# Fitting an antibody Fv to a bacterial HPF/RaiA protein

Our starting design is an antibody Fv set against a helix and the N-terminal stretch of a bacterial HPF/RaiA family ribosome-associated protein.

Target: MQSPLQVDFHGLDPSPAVSYRIERGISHLEKLFPRIIDARVVVEKSHRHQRKGMPYRVRIELNVPGERLVVGREPGLDPAHADVYVAIRDAFAAMERILQDYSRKMRGKVKAHASPVAVGEIARLFPYEGYGFLLTDDQREVYFDANAVLNGNFDHLEVGVRVKFCEELGEKGPQASTVYA

Starting Fv: VH: DVQLQESGPSLVKPSQTLSLTCSVTGDSIRDIPVSWIRKFPGNRLEYMGYVFHRGLTSYNPSLKSRISITRDTSKNQYYLDLNSVTTEDTATYYCANFFQQYWGQGTLVTVSA VL: DIVLTQSPATLSVTPGNSVSLSCRASQSVGKDLHWYQQKSHESPRLLIKAASTLASGIPSRFSGSGSGTDFTLSINSVETEDFGMYFCQQDKTDNSTFGGGTKLEIK

Structure prediction before any mutation:
């Protein structure tokens, strides 16, 4: 199942070629790390330089189990980024390095304490209070907050629906850090 | 190879919503972006918009108040909804993959009272 | 909107001769210009993508050239199967547009 992608353009018109290159970049990252939850990419052309060949900034934001990974937080000064495709290539290369580091850290945590993506069934919902509980196949209840549900889909959940989630140990016991709806 | 096929009503009354389905089959195609294009009487082609399987959409600005392009990734189906149609929306409607290498056969939709 | 003007509107040719079809954009589209063939009662068929790249399965008698605002589709030694409509399309931005078409017909 491919992760959701949002692409935003600031200071330039949306382009199908740019959007496709970004989608292929996300697909490449997903092949290397299948547990990407969702992605947002922002392509920006700054007006501050007011000259031809202004650098593009490409920001990539990935939600992964337990973290949000970001590259391109600040405007770059690389003149090669006057070419939007070079800026995209470099941003994805930077994110690939961050994902490789994240993946190594996750393997170390798995050897010590694992928190894999799991499947559960919605067991209880408290819509007005904004939380609910998942039931795992081994009959454990796992708490989740409405804010843990991706894309604001908490209000569309029903008891009995199967969902994927990331489990963590909180102060009050097991909880879901992310629920994929 | 990829195959696309449009389906839906051939006759729609003015002010109604035109709803079409594009079904995609073939090898290694589960996640292709799909475009909708229509051809009016008189051989004029109009690009309507696209949807990526990951949910990214884009619409022709002249249609953006009336159009919705969606997908169901579990069925490999893509949908076109065009609201508030008039006789000027009479056309042959095509779905195609994002690079338009593969086109559906097209479906003629007539809008008349 | 970027307007694509195709000329001529109709081109009559004897099979075996070579022809060139023109597409002019109202503003630069770089190389983001594509060519399609459509025969009667058929769906469009991609011939040339990105101004000059021959699409898979298209005979080598077809070729494309140009960039910016002026583009040409060339057909060397027209065959009887080549008669039909030809369209250009630009997709430099998400607001993609098509030209009005050139009808290639037998002389």
């Amino acid at each position: 199942m491919q992760s959701p992608l949002q692409v935003d353009f600031h200071g330039l018109d949306p382009s199908p070629a740019v959007s496709y290159r970004i989608e292929r970049g996300i697909s490449h990252l997903e092949k290397l790390f299948p547990r990407i939850i969702d992605a947002r990419v922002v392509v920006e052309k700054s007006h501050r330089h007011q000259r031809k060949g202004m650098p593009y900034r490409v920001r990539i934001e990935l939600n992964v189990p337990g973290e949000r990974l970001v590259v391109g937080r600040e405007p770059g000064l690389d003149p090669a980024h006057a070419d939007v495709y070079v800026a995209i290539r470099d941003a994805f290369a930077a994110m690939e390095r961050i994902l490789q580091d994240y993946s190594r850290k996750m393997r170390g945590k798995v050897k010590a304490h694992a928190s894999p993506v799991a499947v559960g069934e919605i067991a209880r919902l408290f819509p007005y209070e904004g939380y609910g509980f998942l039931l795992t196949d081994d009959q454990r209840e796992v708490y989740f907050d409405a804010n843990a549900v991706l894309n604001g889909n908490f209000d569309h959940l029903e008891v009995g629906v199967r969902v994927k989630f990331c489990e963590e140990l909180g102060e009050k016991g097991p909880q879901a850090s992310t629920v994929y709806a | 190879d990829v195959q696309l096929q449009e389906s839906g009503p051939s006759l729609v009354k003015p002010s109604q919503t035109l709803s079409l389905t594009c079904s995609v089959t073939g090898d290694s195609i589960r996640d292709i972006p799909v475009s909708w294009i229509r051809k009016f009487p008189g051989n004029r082609l109009e690009y309507m918009g696209y949807v990526f399987h990951r949910g990214l959409t884009s619409y022709n600005p002249s249609l953006k108040s009336r159009i919705s392009i969606t997908r169901d990734t579990s069925k490999n189906q893509y949908y076109l909804d065009l609201n508030s149609v008039t006789t000027e929306d009479t056309a042959t409607y095509y779905c195609a993959n994002f690079f338009q290498q593969y086109w559906g056969q097209g479906t003629l939709v007539t809008v008349s009272a | 909107d970027i307007v694509l003007t195709q000329s001529p509107a109709t081109l009559s040719v004897t099979p075996g001769n070579s022809v060139s079809l023109s597409c002019r954009a109202s503003q630069s589209v770089g190389k983001d210009l594509h060519w399609y063939q459509q025969k009667s009662h058929e769906s469009p068929r991609l011939l040339i993508k990105a101004a000059s790249t021959l699409a898979s399965g298209i005979p080598s008698r077809f070729s494309g050239s140009g960039s910016g605002t002026d583009f040409t589709l060339s057909i060397n030694s027209v065959e009887t199967e080549d008669f039909g409509m030809y369209f250009c399309q630009q997709d430099k931005t998400d607001n993609s547009t098509f030209g009005g078409g050139t009808k290639l017909e037998i002389k």

Every structure here, and every gain, loss or tie, is computed rather than measured. Numbering runs sequentially along each chain; binder residues are marked VH or VL, and unmarked ones are the target's.

VH Phe52, Phe98 and Phe99 gather around Tyr20 on the helix. VH Arg54 forms salt bridges with Glu23 and Glu30, while VL CDR3 lies along Asp13 to Pro16. This design is our first baseline.

## VH Tyr50Leu

Should we prioritize VH Tyr50Leu? No, predicted binding falls sharply. The CDR2 tyrosine only grazes Pro16 and Ser19, yet the mutant has no reliable pose. The ring may support neighbouring binder loops in a way leucine cannot.

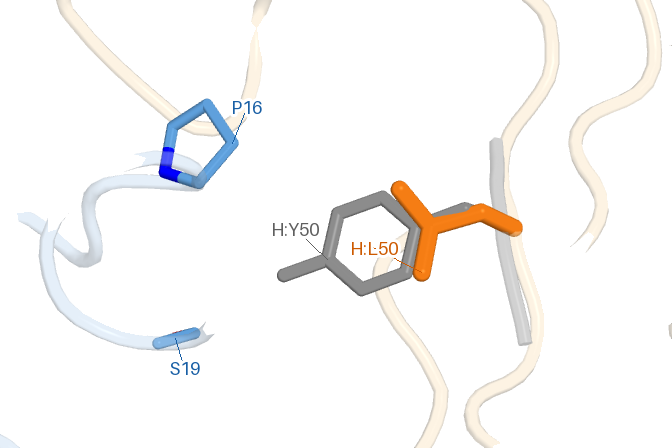
VH Tyr50Leu overlaid on the baseline pose near Pro16 and Ser19, with the old side chain gray, the new one orange and target residues blue. In every panel, a dashed line is a polar contact in that particular model; the text goes by what most predictions agree on, which may be fewer bonds.

## VL Thr93Lys

Is VL Thr93Lys worse than the baseline? Yes, it is predicted to be worse. Lysine keeps threonine's packing against Asp13 and adds a salt bridge, but VL Asp91 loses contact with Pro16. An exposed charge pair may be worth too little to offset a disturbed loop.

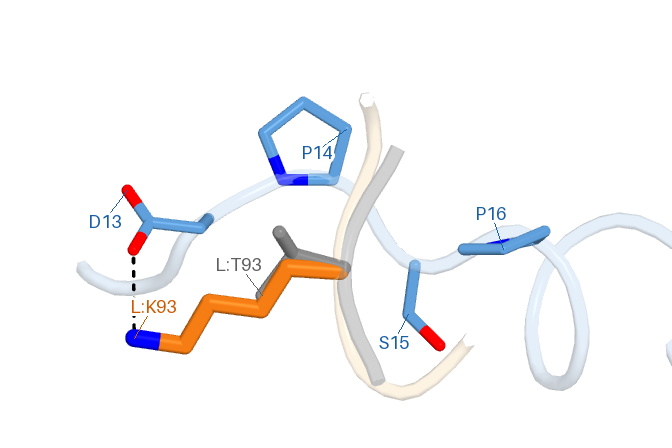
VL Thr93Lys beside Asp13 to Pro16.

## VL Asp94Gly

Say we engineer in VL Asp94Gly: gain, loss or no real change? A large predicted loss. Aspartate packs against Pro14 and shares a backbone hydrogen bond with it; glycine yields no dependable pose. Its flexibility may loosen the CDR3 shape that presents that backbone.

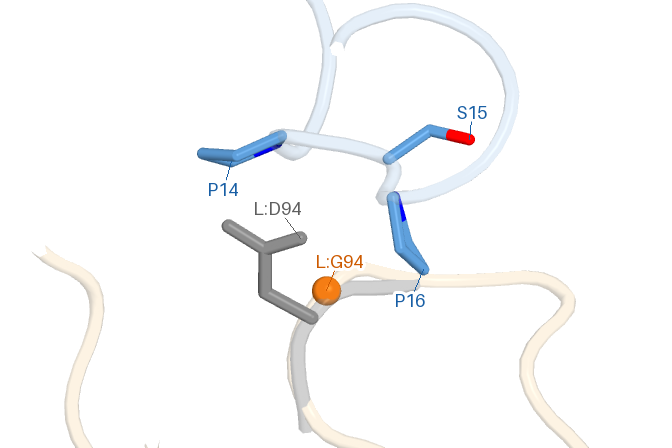
VL Asp94Gly overlaid on the baseline pose near Pro14, Ser15 and Pro16.

## VH Phe98Met + VL Asp94Phe

Is VH Phe98Met + VL Asp94Phe better, worse or the same? Much worse, by prediction, with no trustworthy pose. The pair replaces a ring lying against Pro16 and Tyr20 and puts bulk where aspartate meets Pro14. Either could be responsible.

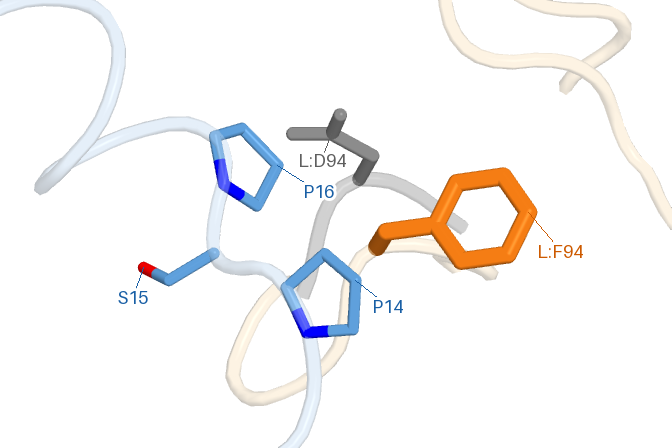
VL Asp94Phe with Pro14, Ser15 and Pro16.

## VH Asp31Gly + VL Asp91Ser

Is VH Asp31Gly + VL Asp91Ser expected to keep, gain or lose binding? It is likely to gain, and becomes the baseline. VH Gly31 gives up a hydrogen bond to Gln2, and VL Ser91 merely brushes Pro16, where aspartate packed. Thinner contacts don't explain a gain, though shedding two negative charges may help near the target's acidic residues.

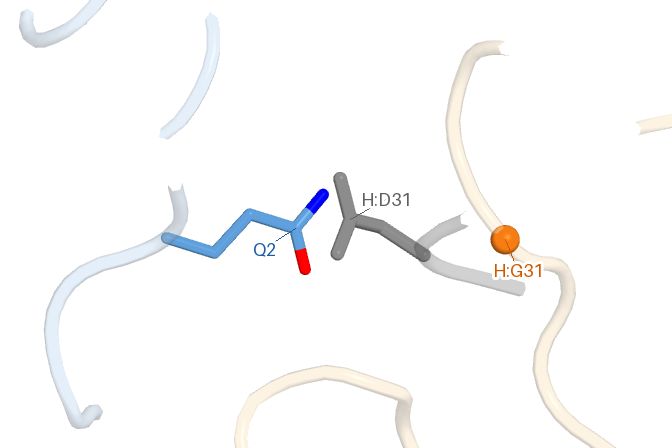
VH Asp31Gly near Gln2.

## VH Ile32Gly + VH Arg54Leu

Does VH Ile32Gly + VH Arg54Leu deserve priority? Yes, predicted binding rises, and we carry both forward. VH Leu54 surrenders arginine's salt bridges and its hydrogen bonds to Ser3 and Ser27. It packs against Met1, Leu5, Glu23 and Ile26, and its backbone hydrogen-bonds to Leu5 and Glu23.

The VH His53 backbone also gains a bond to Glu23, and VH Gly32 skims Tyr20, which isoleucine did not steadily touch. CDR2 seems to seat more snugly on a hydrophobic patch, though either substitution could contribute.

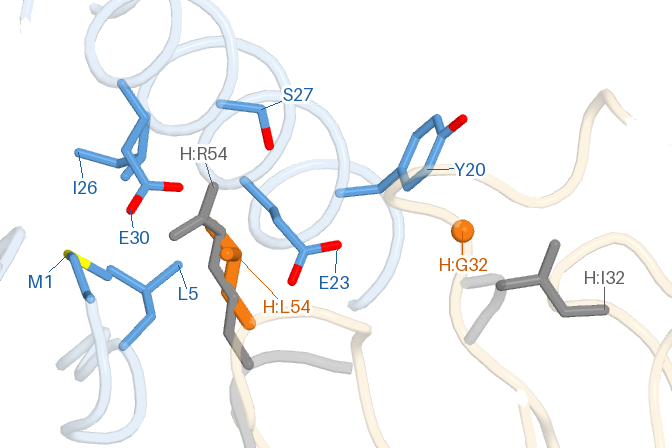
VH Arg54Leu and Ile32Gly with Met1, Leu5, Tyr20, Glu23 and Ile26.

## VH Tyr50Asp + VH Leu54Met

Does VH Tyr50Asp + VH Leu54Met bind worse than the baseline? Yes, far worse in the model, which finds no convincing pose. Methionine stays hydrophobic at the Leu5 and Ile26 patch, while aspartate replaces a ring with a charge. The earlier loss at VH Tyr50 makes that position the likelier culprit.

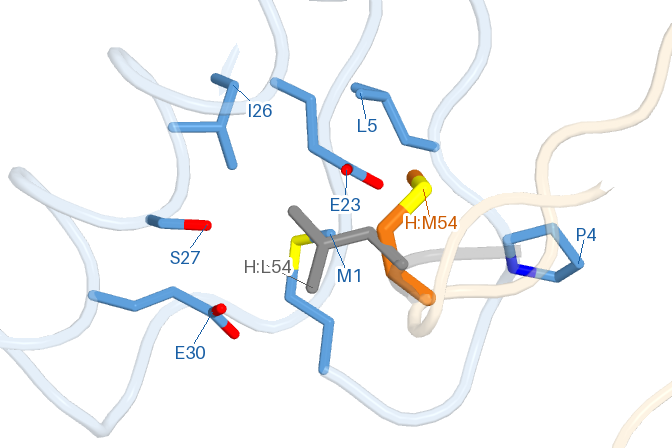
VH Leu54Met overlaid on the baseline pose near Leu5, Glu23 and Ile26.

## VH Phe52Met + VL Asp94Asn

Suppose we make VH Phe52Met + VL Asp94Asn: gain, loss or neither? A predicted loss. Methionine still lies against Ser19, Tyr20 and Glu23, and asparagine keeps both packing and the backbone bond at Pro14. Unchanged contacts leave this unexplained; the flat ring or the charge may matter.

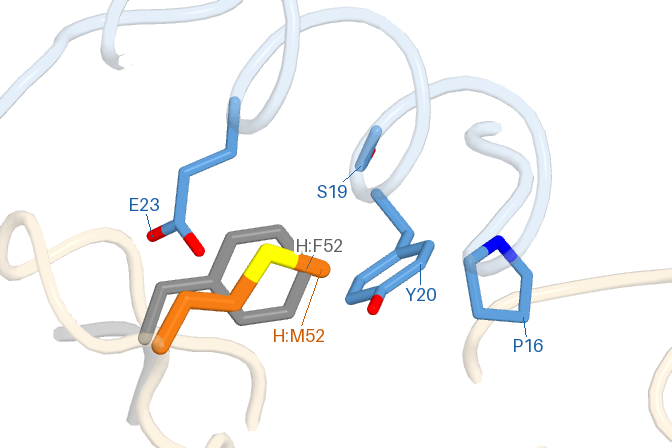
VH Phe52Met with Pro16, Ser19, Tyr20 and Glu23.

## VH Gly31Pro

Is VH Gly31Pro better, worse or the same? About the same, by prediction, so glycine stays. Glycine only skims Tyr20 in the baseline, and proline makes no lasting contact. This CDR1 position appears to tolerate a stiffer backbone.

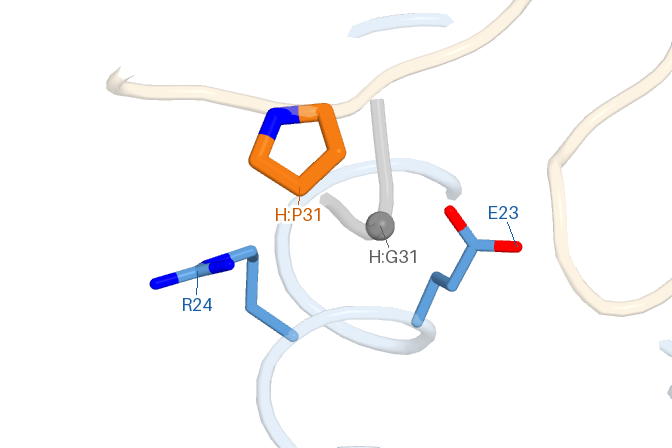
VH Gly31Pro near Glu23 and Arg24.

## VH Arg30Val + VL Asp94Glu

Should we expect VH Arg30Val + VL Asp94Glu to keep, gain or lose binding? It is likely to lose a great deal. Valine removes a positive charge near Arg24, which ought to ease repulsion. But glutamate, while packing against Pro14 and Pro16, lacks the backbone bond to Pro14, and VL Thr93 leaves Asp13. The longer side chain may displace the loop.

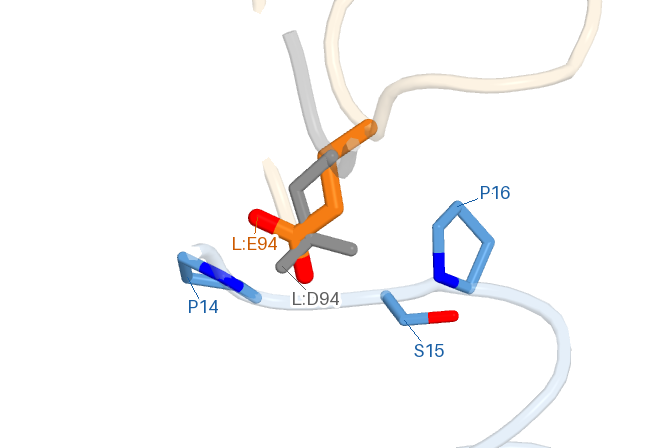
VL Asp94Glu with Pro14, Ser15 and Pro16.

## VH Gly55Ile + VH Phe99Asp

Should we prioritize VH Gly55Ile + VH Phe99Asp? No, predicted binding drops steeply, and no reliable pose emerges. Isoleucine adds branching where glycine brushes Pro4 and Glu23, and aspartate removes a ring that packs against Tyr20. Crowding and lost aromatic contact are both plausible causes.

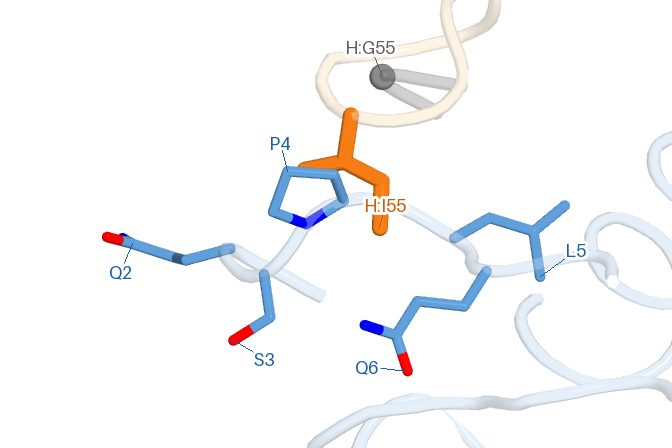
VH Gly55Ile overlaid on the baseline pose near Gln2 to Gln6.

## VH Pro33Arg

Is VH Pro33Arg worse than the baseline? Yes, it is predicted to be much worse, without a settled pose. Proline packs against Tyr20 in the baseline, and a long, charged arginine probably fits that spot poorly.

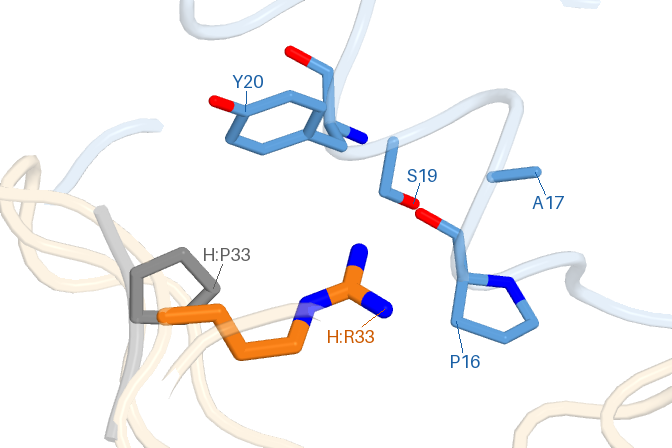
VH Pro33Arg overlaid on the baseline pose near Pro16, Ala17, Ser19 and Tyr20.

## VH Gly55Tyr + VL Asp94His

Say we introduce VH Gly55Tyr + VL Asp94His: gain, loss or no real change? A large computed loss, with the pose left uncertain. Rings replace small residues beside Pro4 and Pro14 respectively, and either could crowd the interface.

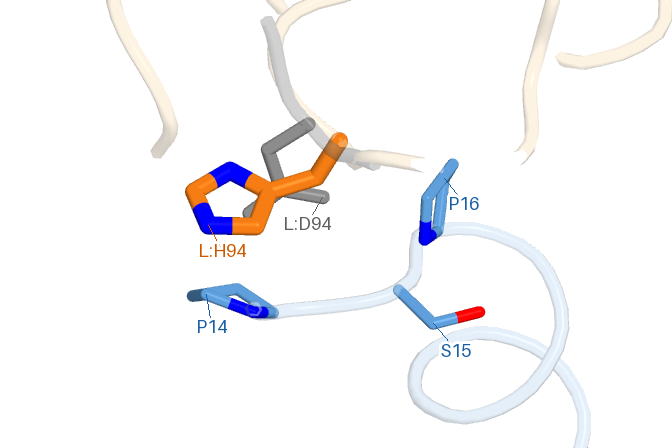
VL Asp94His overlaid on the baseline pose near Pro14, Ser15 and Pro16.

## VH Leu54Glu + VL Ser91Pro

Is VH Leu54Glu + VL Ser91Pro better, worse or the same? Far worse, by prediction. The Fv adopts a different pose, where glutamate pairs with Arg21 and packs against Tyr85, Val86 and Arg89, and proline has no steady contact. An acid would presumably be unwelcome at the original site, beside Glu23 and Ile26.

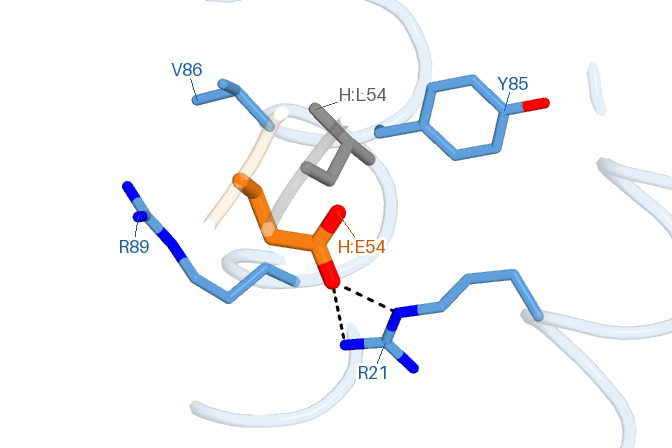
VH Leu54Glu with Arg21, Tyr85, Val86 and Arg89, the baseline overlaid on the mutant's pose.

## VH Pro33Val + VH Gly55Met

Is VH Pro33Val + VH Gly55Met expected to keep, gain or lose binding? It is likely to lose heavily. Methionine packs against Pro4, which glycine only brushes, but valine nearly lets go of Tyr20. Both substitutions also replace residues with unusual backbone preferences, so loop shape may suffer.

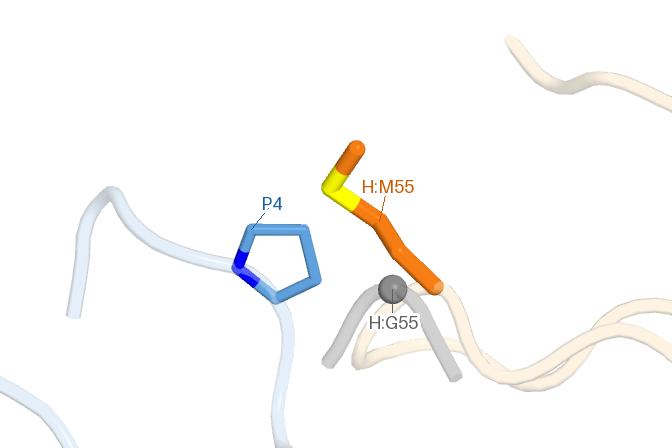
VH Gly55Met beside Pro4.

## VH Phe98Leu

Is VH Phe98Leu one to prioritize? Yes, predicted binding rises, making this the baseline. Phenylalanine packs against Pro16 and Tyr20, whereas leucine has no steady target contact, so its own contacts don't explain the gain. Neighbouring VH Phe99 now reaches Pro16 as well as Tyr20, perhaps because it has more room.

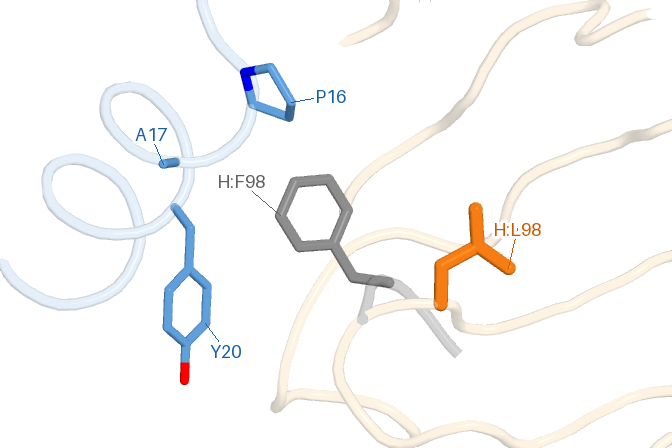
VH Phe98Leu near Pro16, Ala17 and Tyr20.

## VH Gly31Asp + VH Leu54Arg

Is VH Gly31Asp + VH Leu54Arg worse than the baseline? Yes, restoring these starting residues is predicted to weaken binding. Aspartate packs against Arg24 and hydrogen-bonds to Ser27, and arginine regains its salt bridges with Glu23 and Glu30. However, the backbone bonds from VH positions 53 and 54 to Glu23, and from position 54 to Leu5, disappear. Close backbone seating may outweigh the added charge pairs.

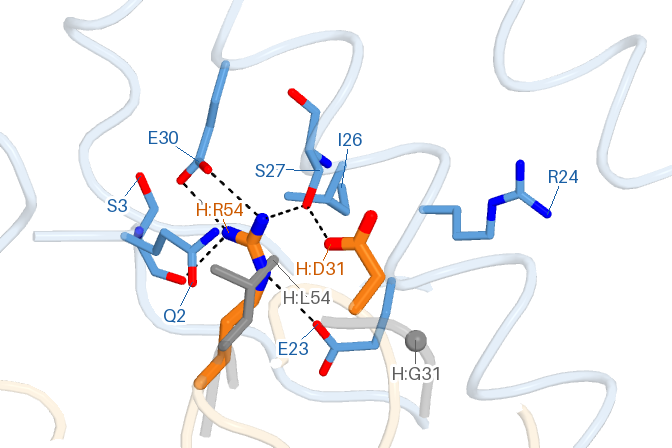
VH Leu54Arg and Gly31Asp with Gln2, Ser3, Glu23, Arg24, Ser27 and Glu30.

## What this target wants

The best design carries VH Asp31Gly + Ile32Gly + Arg54Leu + Phe98Leu and VL Asp91Ser. It is predicted to bind far better than the start, with a confidently modelled interface.

Final Fv: VH: DVQLQESGPSLVKPSQTLSLTCSVTGDSIRGGPVSWIRKFPGNRLEYMGYVFHLGLTSYNPSLKSRISITRDTSKNQYYLDLNSVTTEDTATYYCANLFQQYWGQGTLVTVSA VL: DIVLTQSPATLSVTPGNSVSLSCRASQSVGKDLHWYQQKSHESPRLLIKAASTLASGIPSRFSGSGSGTDFTLSINSVETEDFGMYFCQQSKTDNSTFGGGTKLEIK

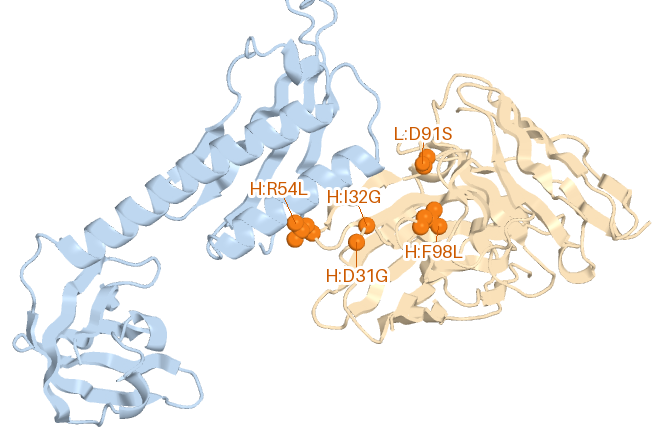
The final complex, with the target pale blue, the binder pale orange and side chains that differ from the start as orange spheres.

The predictions favor hydrophobic packing and backbone hydrogen bonds. VH Phe52 and Phe99 supply rings around Tyr20, VH Leu54 covers Leu5 and Ile26, and VH Leu56 meets Val7. The backbone of VH positions 53 and 54 engages Glu23, while VL Thr93 and Asp94 hold Asp13 to Ser15.

Single substitutions support keeping VH Tyr50, VH Pro33, VL Thr93 and VL Asp94, and choosing leucine over phenylalanine at VH position 98. VH position 31 accepts glycine or proline. The case for VH Gly55, Phe52, Leu54 and Phe99 rests on paired substitutions and is less certain.

The predictions argue against bulk at VH position 55, charge at VH positions 33, 54 and 99, and replacing VL Asp94, even with close relatives. Above all, avoid choosing a substitution just for its salt bridge: every mutant that gains one here is predicted to bind worse.